# Designing a minibinder against excinuclease ABC subunit C

The target was excinuclease ABC subunit C from an Oceanospirillaceae bacterium, possibly a single domain of it. All structures and binding effects described here were computed, not measured.

Target sequence: MNTDINHIIVNGAQIAFNKMRRAQSFNARLYYYAEIGVYLEVSLSHGAGITAESHEQIDEIYKQATHFHMSENKRSRRVN

Starting binder: MKKKKKKIKKKLKEKLKKIEKMSKKNKDDKEVQRILNEFKKLLLLLLFIISNEEGEDGEDLEEGMENFELLFAFIEIFIKKKKKKKK

Backbone model:
Amino acid sequence: MNTDINHIIVNGAQIAFNKMRRAQSFNARLYYYAEIGVYLEVSLSHGAGITAESHEQIDEIYKQATHFHMSENKRSRRVN
Amino acid sequence: MKKKKKKIKKKLKEKLKKIEKMSKKNKDDKEVQRILNEFKKLLLLLLFIISNEEGEDGEDLEEGMENFELLFAFIEIFIKKKKKKKK
């Protein structure tokens, strides 16, 4: 199966978000969140064959990851 | 299991040198600089986690390292491809 760059980065960001949601520690969650950020930075490149649709998909994943991360941080504060 | 952490740290330090090499080769490409800067931050975060997390069960560590290595391979190819297009 031939996989183009757009499929690679969208799938990579999605996998990272799935693992972020499964993470059992703050540090693991933070790592996968940062991984999505790298995919987002790649998706902003011009002239590399990356489509606006792929960027929009990764941006949406990153927004969902941000909301998840902030929500989990609030729960950690309450346990204290 | 300190030997496992030592191997991973060595691999990460070698990859850090490769990132710096790629940055020097692409000084004039601001998009590449931003990507490499974010990727370097990710590497340093992973290094911090390995150095400061005792009792990490190894599944999370192994999984994170696998993901990082895949992303590293992708970034090398991506930057190489980007450079070709500038020619």

The 87-residue binder met a largely helical surface with its second and third helices. On helix 2, Leu42, Leu45 and Leu46 gathered around the target's Tyr31, while Ile35, Arg34 and Glu38 faced the target's Glu41. On helix 3, Leu71, Phe74 and Phe78 covered a hydrophobic patch that included the target's Ile5, Ile8, Val38 and Val42. This design served as the current lead at the outset.

## Variant 1: E63A

E63A left predicted binding about unchanged, and the current lead stayed. Glu63, on binder helix 3, had formed salt bridges with the target's Lys19 and Arg22. Alanine lost these but still touched Lys19. The bridges may have been worth little, or new hydrogen bonds to the target's Tyr32 and Glu35 may have compensated.

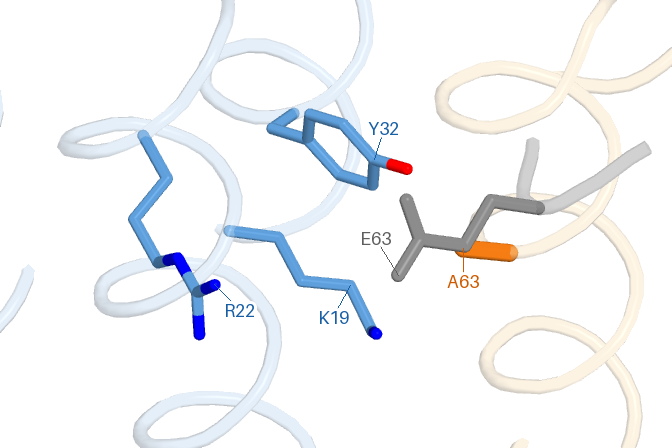
E63A near the target's Lys19, Arg22 and Tyr32, with the old side chain gray, the new one orange and target residues blue. Here and below, any dashes link polar atoms that lie close in one sampled model; the text goes by what most predictions agree on, which may be fewer bonds.

## Variant 2: F74W

F74W was predicted to weaken binding greatly and was discarded. Phe74 had nestled against the target's Ile5, Ile8, Ile9 and Val42. Tryptophan reached the target's Ala48 but left Ile8 and Ile9, and binder Leu71 lost the target's Val38. The larger ring probably fitted this patch poorly.

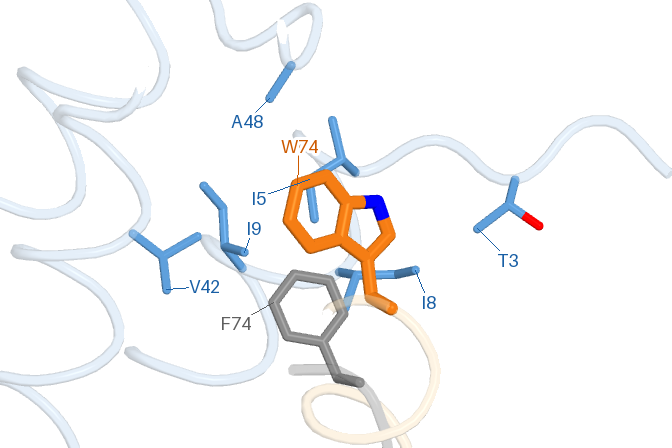
F74W with the target's Ile5, Ile8, Ile9, Val42 and Ala48.

## Variant 3: L46I/F74V

L46I/F74V scored below the current lead and was dropped. Isoleucine at 46 kept leucine's contact with the target's Tyr31. Valine at 74 held the target's Ile8 and gained Tyr39, but gave up Ile5, Ile9 and Val42. Neither edit could be blamed separately.

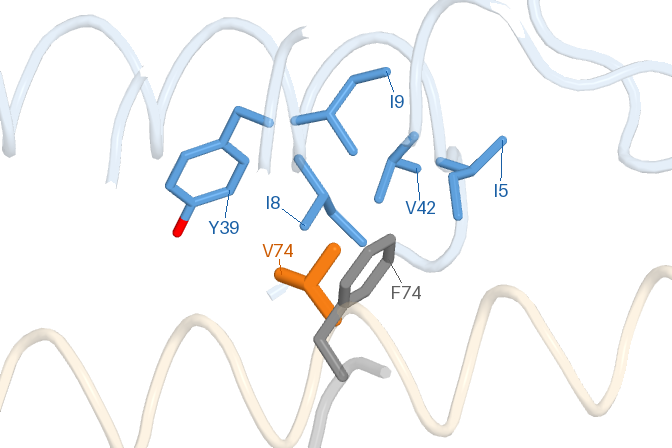
F74V with the target's Ile5, Ile8, Ile9, Tyr39 and Val42.

## Variant 4: F39Y/F78A

F39Y/F78A came out far behind in the prediction and was not kept. Binder position 39 only grazed the target's Val38 with either ring. Phe78 had spanned the target's Ile5, Val42, Ser45, Ala48 and Ile50, whereas alanine reached only Ala48. Lost hydrophobic burial was the likeliest cause, though F78A was never tried alone.

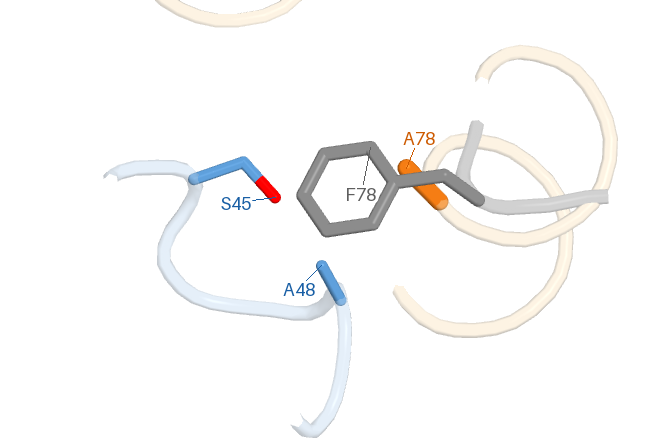
F78A near the target's Ser45 and Ala48, with the old binder overlaid on the new pose.

## Variant 5: E56Q

With E56Q, predicted binding hardly moved, so the current lead remained. Neither glutamate nor glutamine in this binder loop made lasting contact with the target, which probably explained why the charge could go.

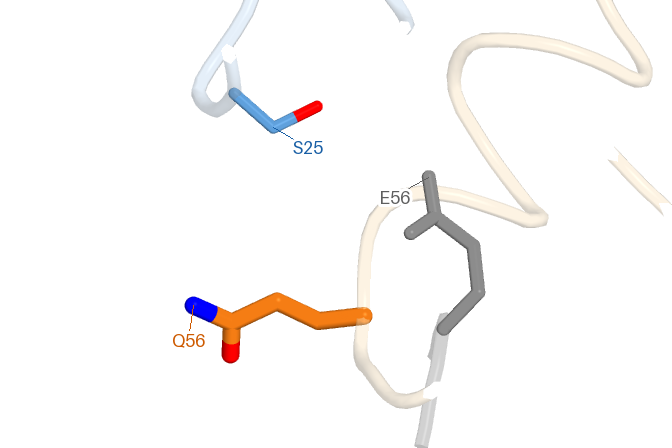
E56Q near the target's Ser25.

## Variant 6: E38D

E38D was predicted to bind far worse and was rejected. Glu38, on binder helix 2, had rested against the target's Glu41 despite their like charges. With aspartate, no reliable binding arrangement emerged. Aspartate keeps the charge but is shorter and less suited to helices, so reach or helix stability may have mattered.

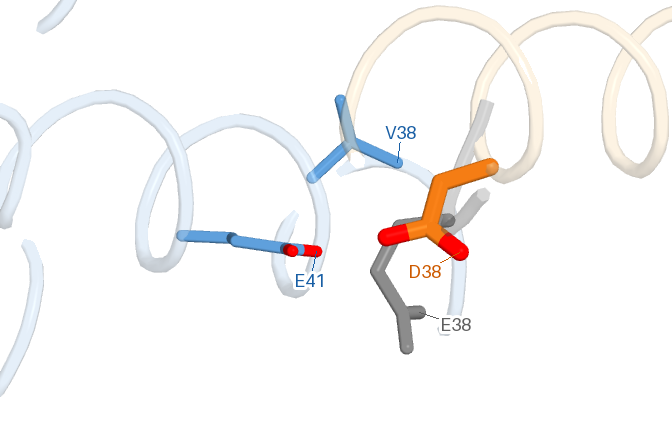
E38D with the target's Val38 and Glu41.

## Variant 7: I75F

I75F was predicted to diminish binding and was set aside. Ile75 had only brushed the target's Val38 and Val42. Phenylalanine pressed against Val42, but the binder shifted and lost hydrogen bonds to the target's His46 and Lys19. Making room for the ring seemed to cost more than it gained.

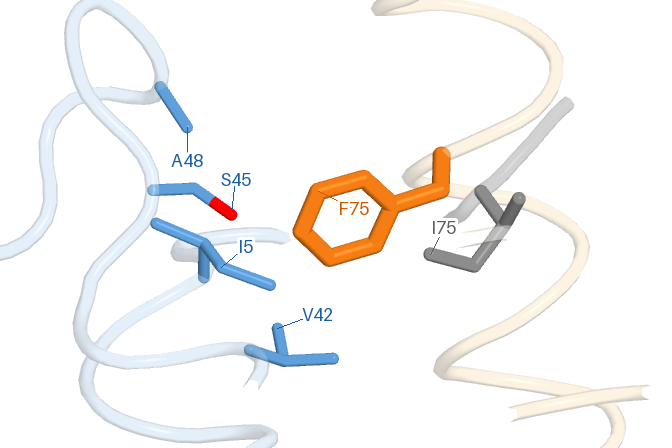
I75F near the target's Ile5, Val42, Ser45 and Ala48, with the old binder overlaid on the new pose.

## Variant 8: E31Y/F68L

E31Y/F68L scored far below the current lead and went no further. Binder Glu31 had hydrogen-bonded to the side chain and backbone of the target's His46, while binder Phe68 had skimmed the target's Tyr31 and Glu35. The variant could not be placed with confidence. Losing the carboxylate was a plausible, but unisolated, cause.

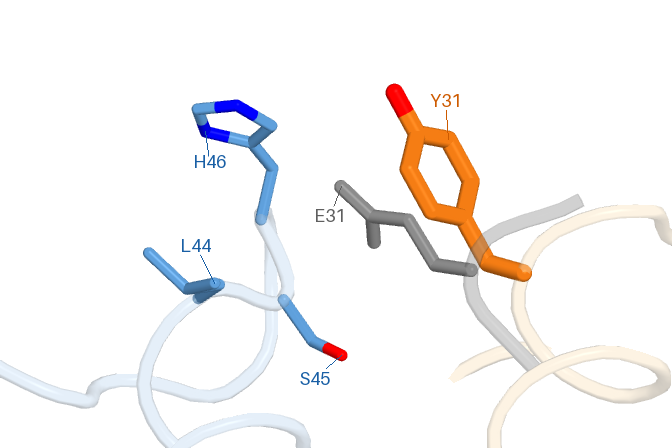
E31Y with the target's Leu44, Ser45 and His46.

## Variant 9: D60P/F74M

D60P/F74M came out roughly level in the prediction and did not replace the current lead. Proline lost Asp60's faint contact with the target's Tyr32. Methionine kept all of Phe74's partners and added the target's Tyr39, suggesting that a flexible hydrophobic chain could stand in for the ring.

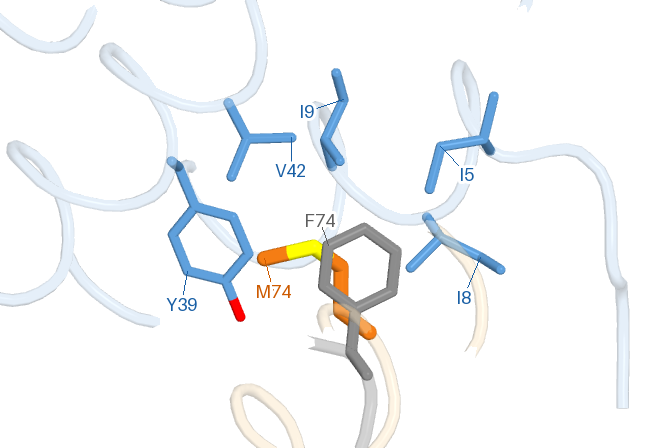
F74M with the target's Ile5, Ile8, Ile9, Tyr39 and Val42.

## Variant 10: E31F/F78L

Predicted to weaken binding sharply, E31F/F78L was discarded. Its position on the target was uncertain. Phenylalanine at 31 could not reproduce glutamate's hydrogen bonds to the target's His46, and leucine at 78 offered less surface to the patch around the target's Val42. Either could have been responsible.

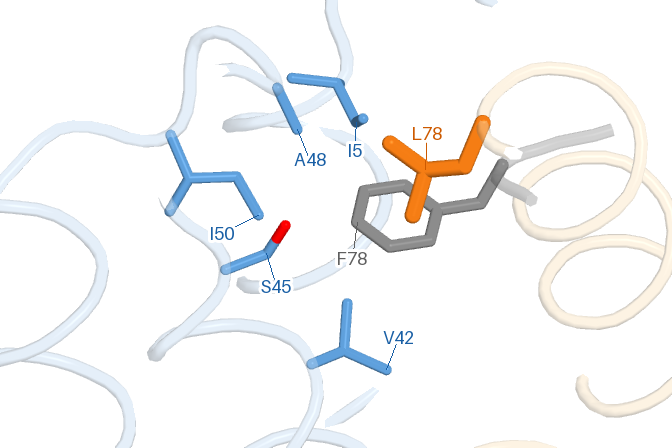
F78L with the target's Ile5, Val42, Ser45, Ala48 and Ile50.

## Variant 11: L71A/K85A

L71A/K85A was predicted to bind worse and was dropped. Leu71 had lain against the target's Val38 and Tyr39, where alanine kept only a glancing contact with Tyr39. Removing Lys85 cost a hydrogen bond to the backbone of the target's Gly47. The binder shifted, perhaps because it had lost support at both places.

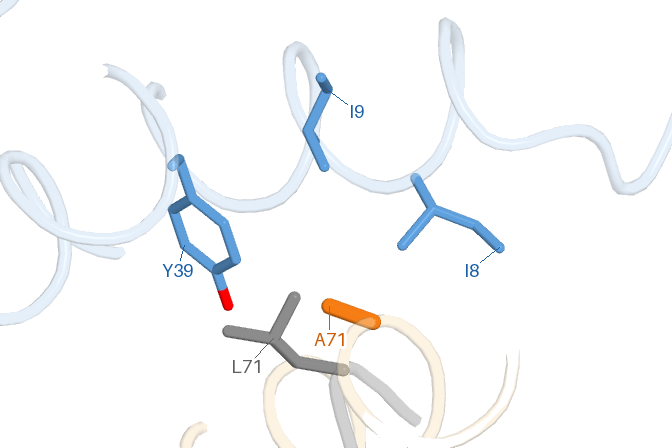
L71A near the target's Ile8, Ile9 and Tyr39, with the old binder overlaid on the new pose.

## Variant 12: D60Q/F74L

D60Q/F74L came out behind in the prediction, leaving the current lead in place. Glutamine at 60, like aspartate, only skirted the target near Tyr32. Leucine at 74 kept the target's Ile5, Ile8 and Ile9 and traded Val42 for Tyr39. These modest changes did not clearly explain the decline.

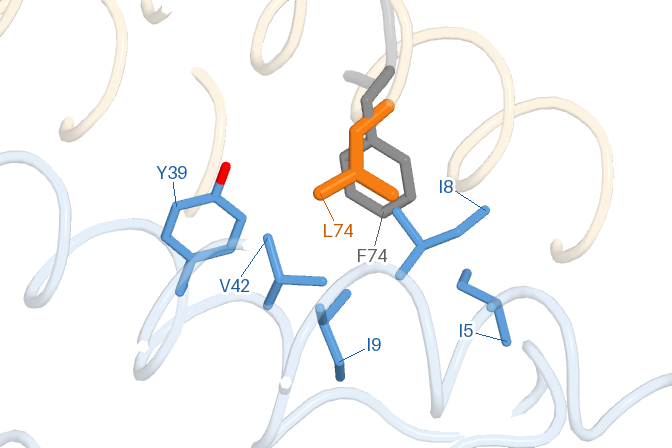
F74L with the target's Ile5, Ile8, Ile9, Tyr39 and Val42.

## Variant 13: I35R/F74L

I35R/F74L scored far below the current lead and was rejected. No dependable model of the complex emerged. Binder Ile35 had leaned on the target's Glu41 and Val42. Since F74L had accompanied a milder decline in variant 12, suspicion fell on arginine, a long, charged group beside hydrophobic Val42.

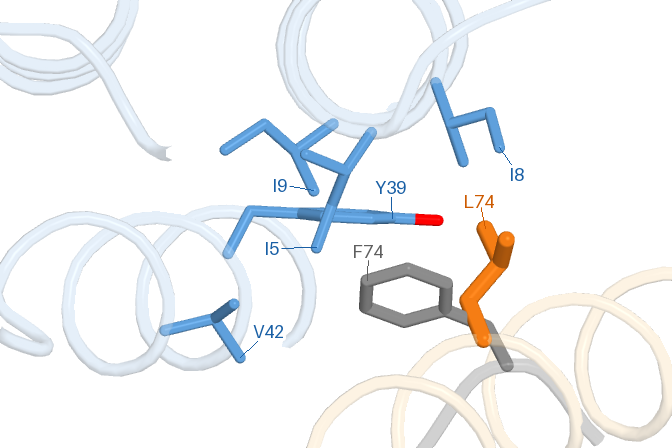
F74L near the target's Ile5, Ile8, Ile9, Tyr39 and Val42, with the variant overlaid on the earlier design's pose.

## Variant 14: R34H/E56L

R34H/E56L was predicted to diminish binding greatly and was not retained. Arg34 had formed a salt bridge with the target's Glu41, which the shorter, mostly neutral histidine scarcely reached. Leucine at 56 gained contact with the target's Ala28. The broken bridge was the more obvious liability, though the edits were not separated.

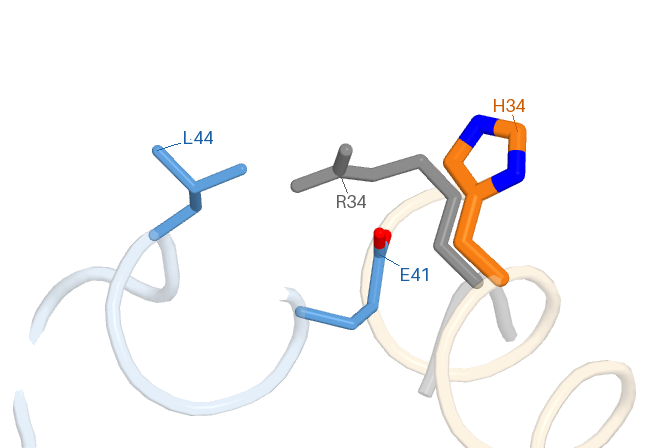
R34H with the target's Glu41 and Leu44.

## Variant 15: N67S

N67S was predicted to strengthen binding and became the current lead. Asn67, on binder helix 3, had hydrogen-bonded to the target's Lys19. Serine bonded to the target's Glu35 instead, and binder Glu63 lost its bridge to Lys19. Asparagine had also reached Glu35 in several variants without a gain, so serine's compactness may have mattered along with the bond.

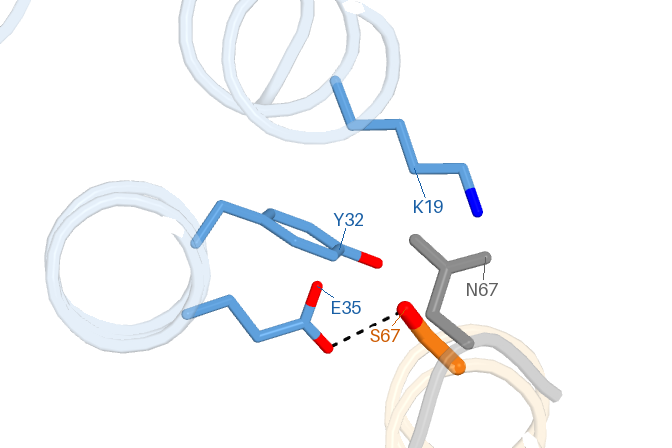
N67S with the target's Lys19, Tyr32 and Glu35.

## Variant 16: E31D/F74V

Added to N67S, E31D/F74V came out ahead in the prediction and became the current lead. Aspartate at 31 kept the contact with the target's Ser45 and the bond to the His46 backbone, losing the side-chain bond. Valine at 74 again touched only the target's Ile8 and Tyr39. New hydrogen bonds joined binder Arg34 to the target's Glu41 backbone, and the backbone of binder Phe68 to the target's Glu35. The shorter side chains may have let the helices settle differently, but F74V had also appeared in a decline in variant 3, and neither edit could take sole credit.

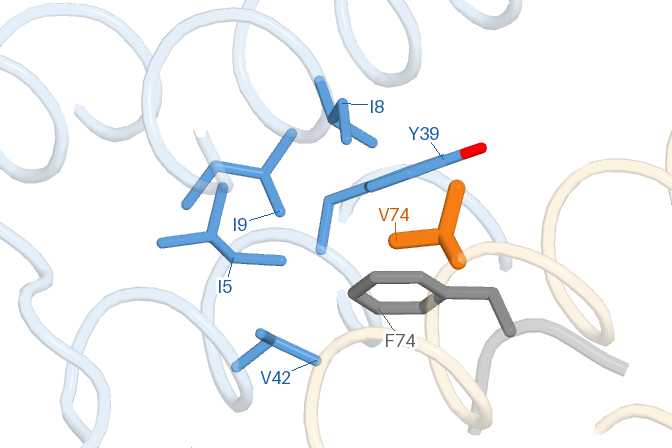
F74V with the target's Ile5, Ile8, Ile9, Tyr39 and Val42.

## What this target wants from a binder

The best design carried E31D/N67S/F74V. It was predicted to bind far better than the start, with a confidently modelled interface.

Final binder: MKKKKKKIKKKLKEKLKKIEKMSKKNKDDKDVQRILNEFKKLLLLLLFIISNEEGEDGEDLEEGMESFELLFAVIEIFIKKKKKKKK

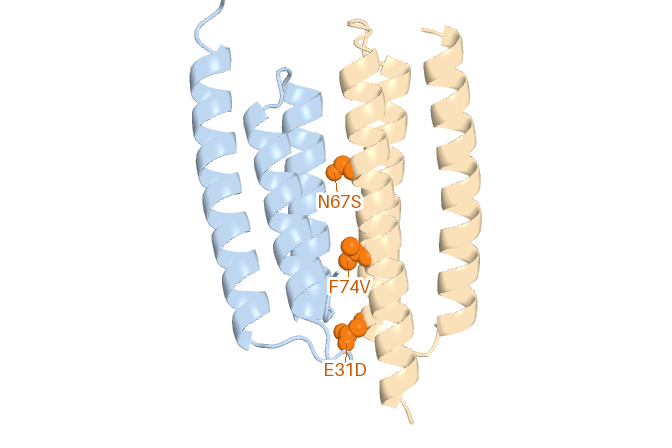
The final complex, with the target pale blue, the binder pale orange and side chains that differ from the start as orange spheres.

The predictions favored a hydrophobic core, with binder Ile35, Leu71 and Phe78 covering the surface around the target's Val38, Tyr39 and Val42. Binder Leu42, Leu45 and Leu46 stayed against the target's Tyr31, though their individual importance was not established. Position 74 accommodated phenylalanine, methionine or valine, depending on the accompanying edits.

Around that core, the predictions favored an acidic residue at binder position 31 for the target's His46 backbone, Arg34 and Glu38 beside the target's Glu41, and serine at 67 for the target's Glu35. The binder's charges at 56 and 63 appeared dispensable.

The clearest things to avoid, each tested alone, were tryptophan at 74, phenylalanine at 75 and aspartate at 38. Paired edits also argued, less directly, against aromatics at 31, histidine at 34, arginine at 35 and smaller side chains at 71 or 78.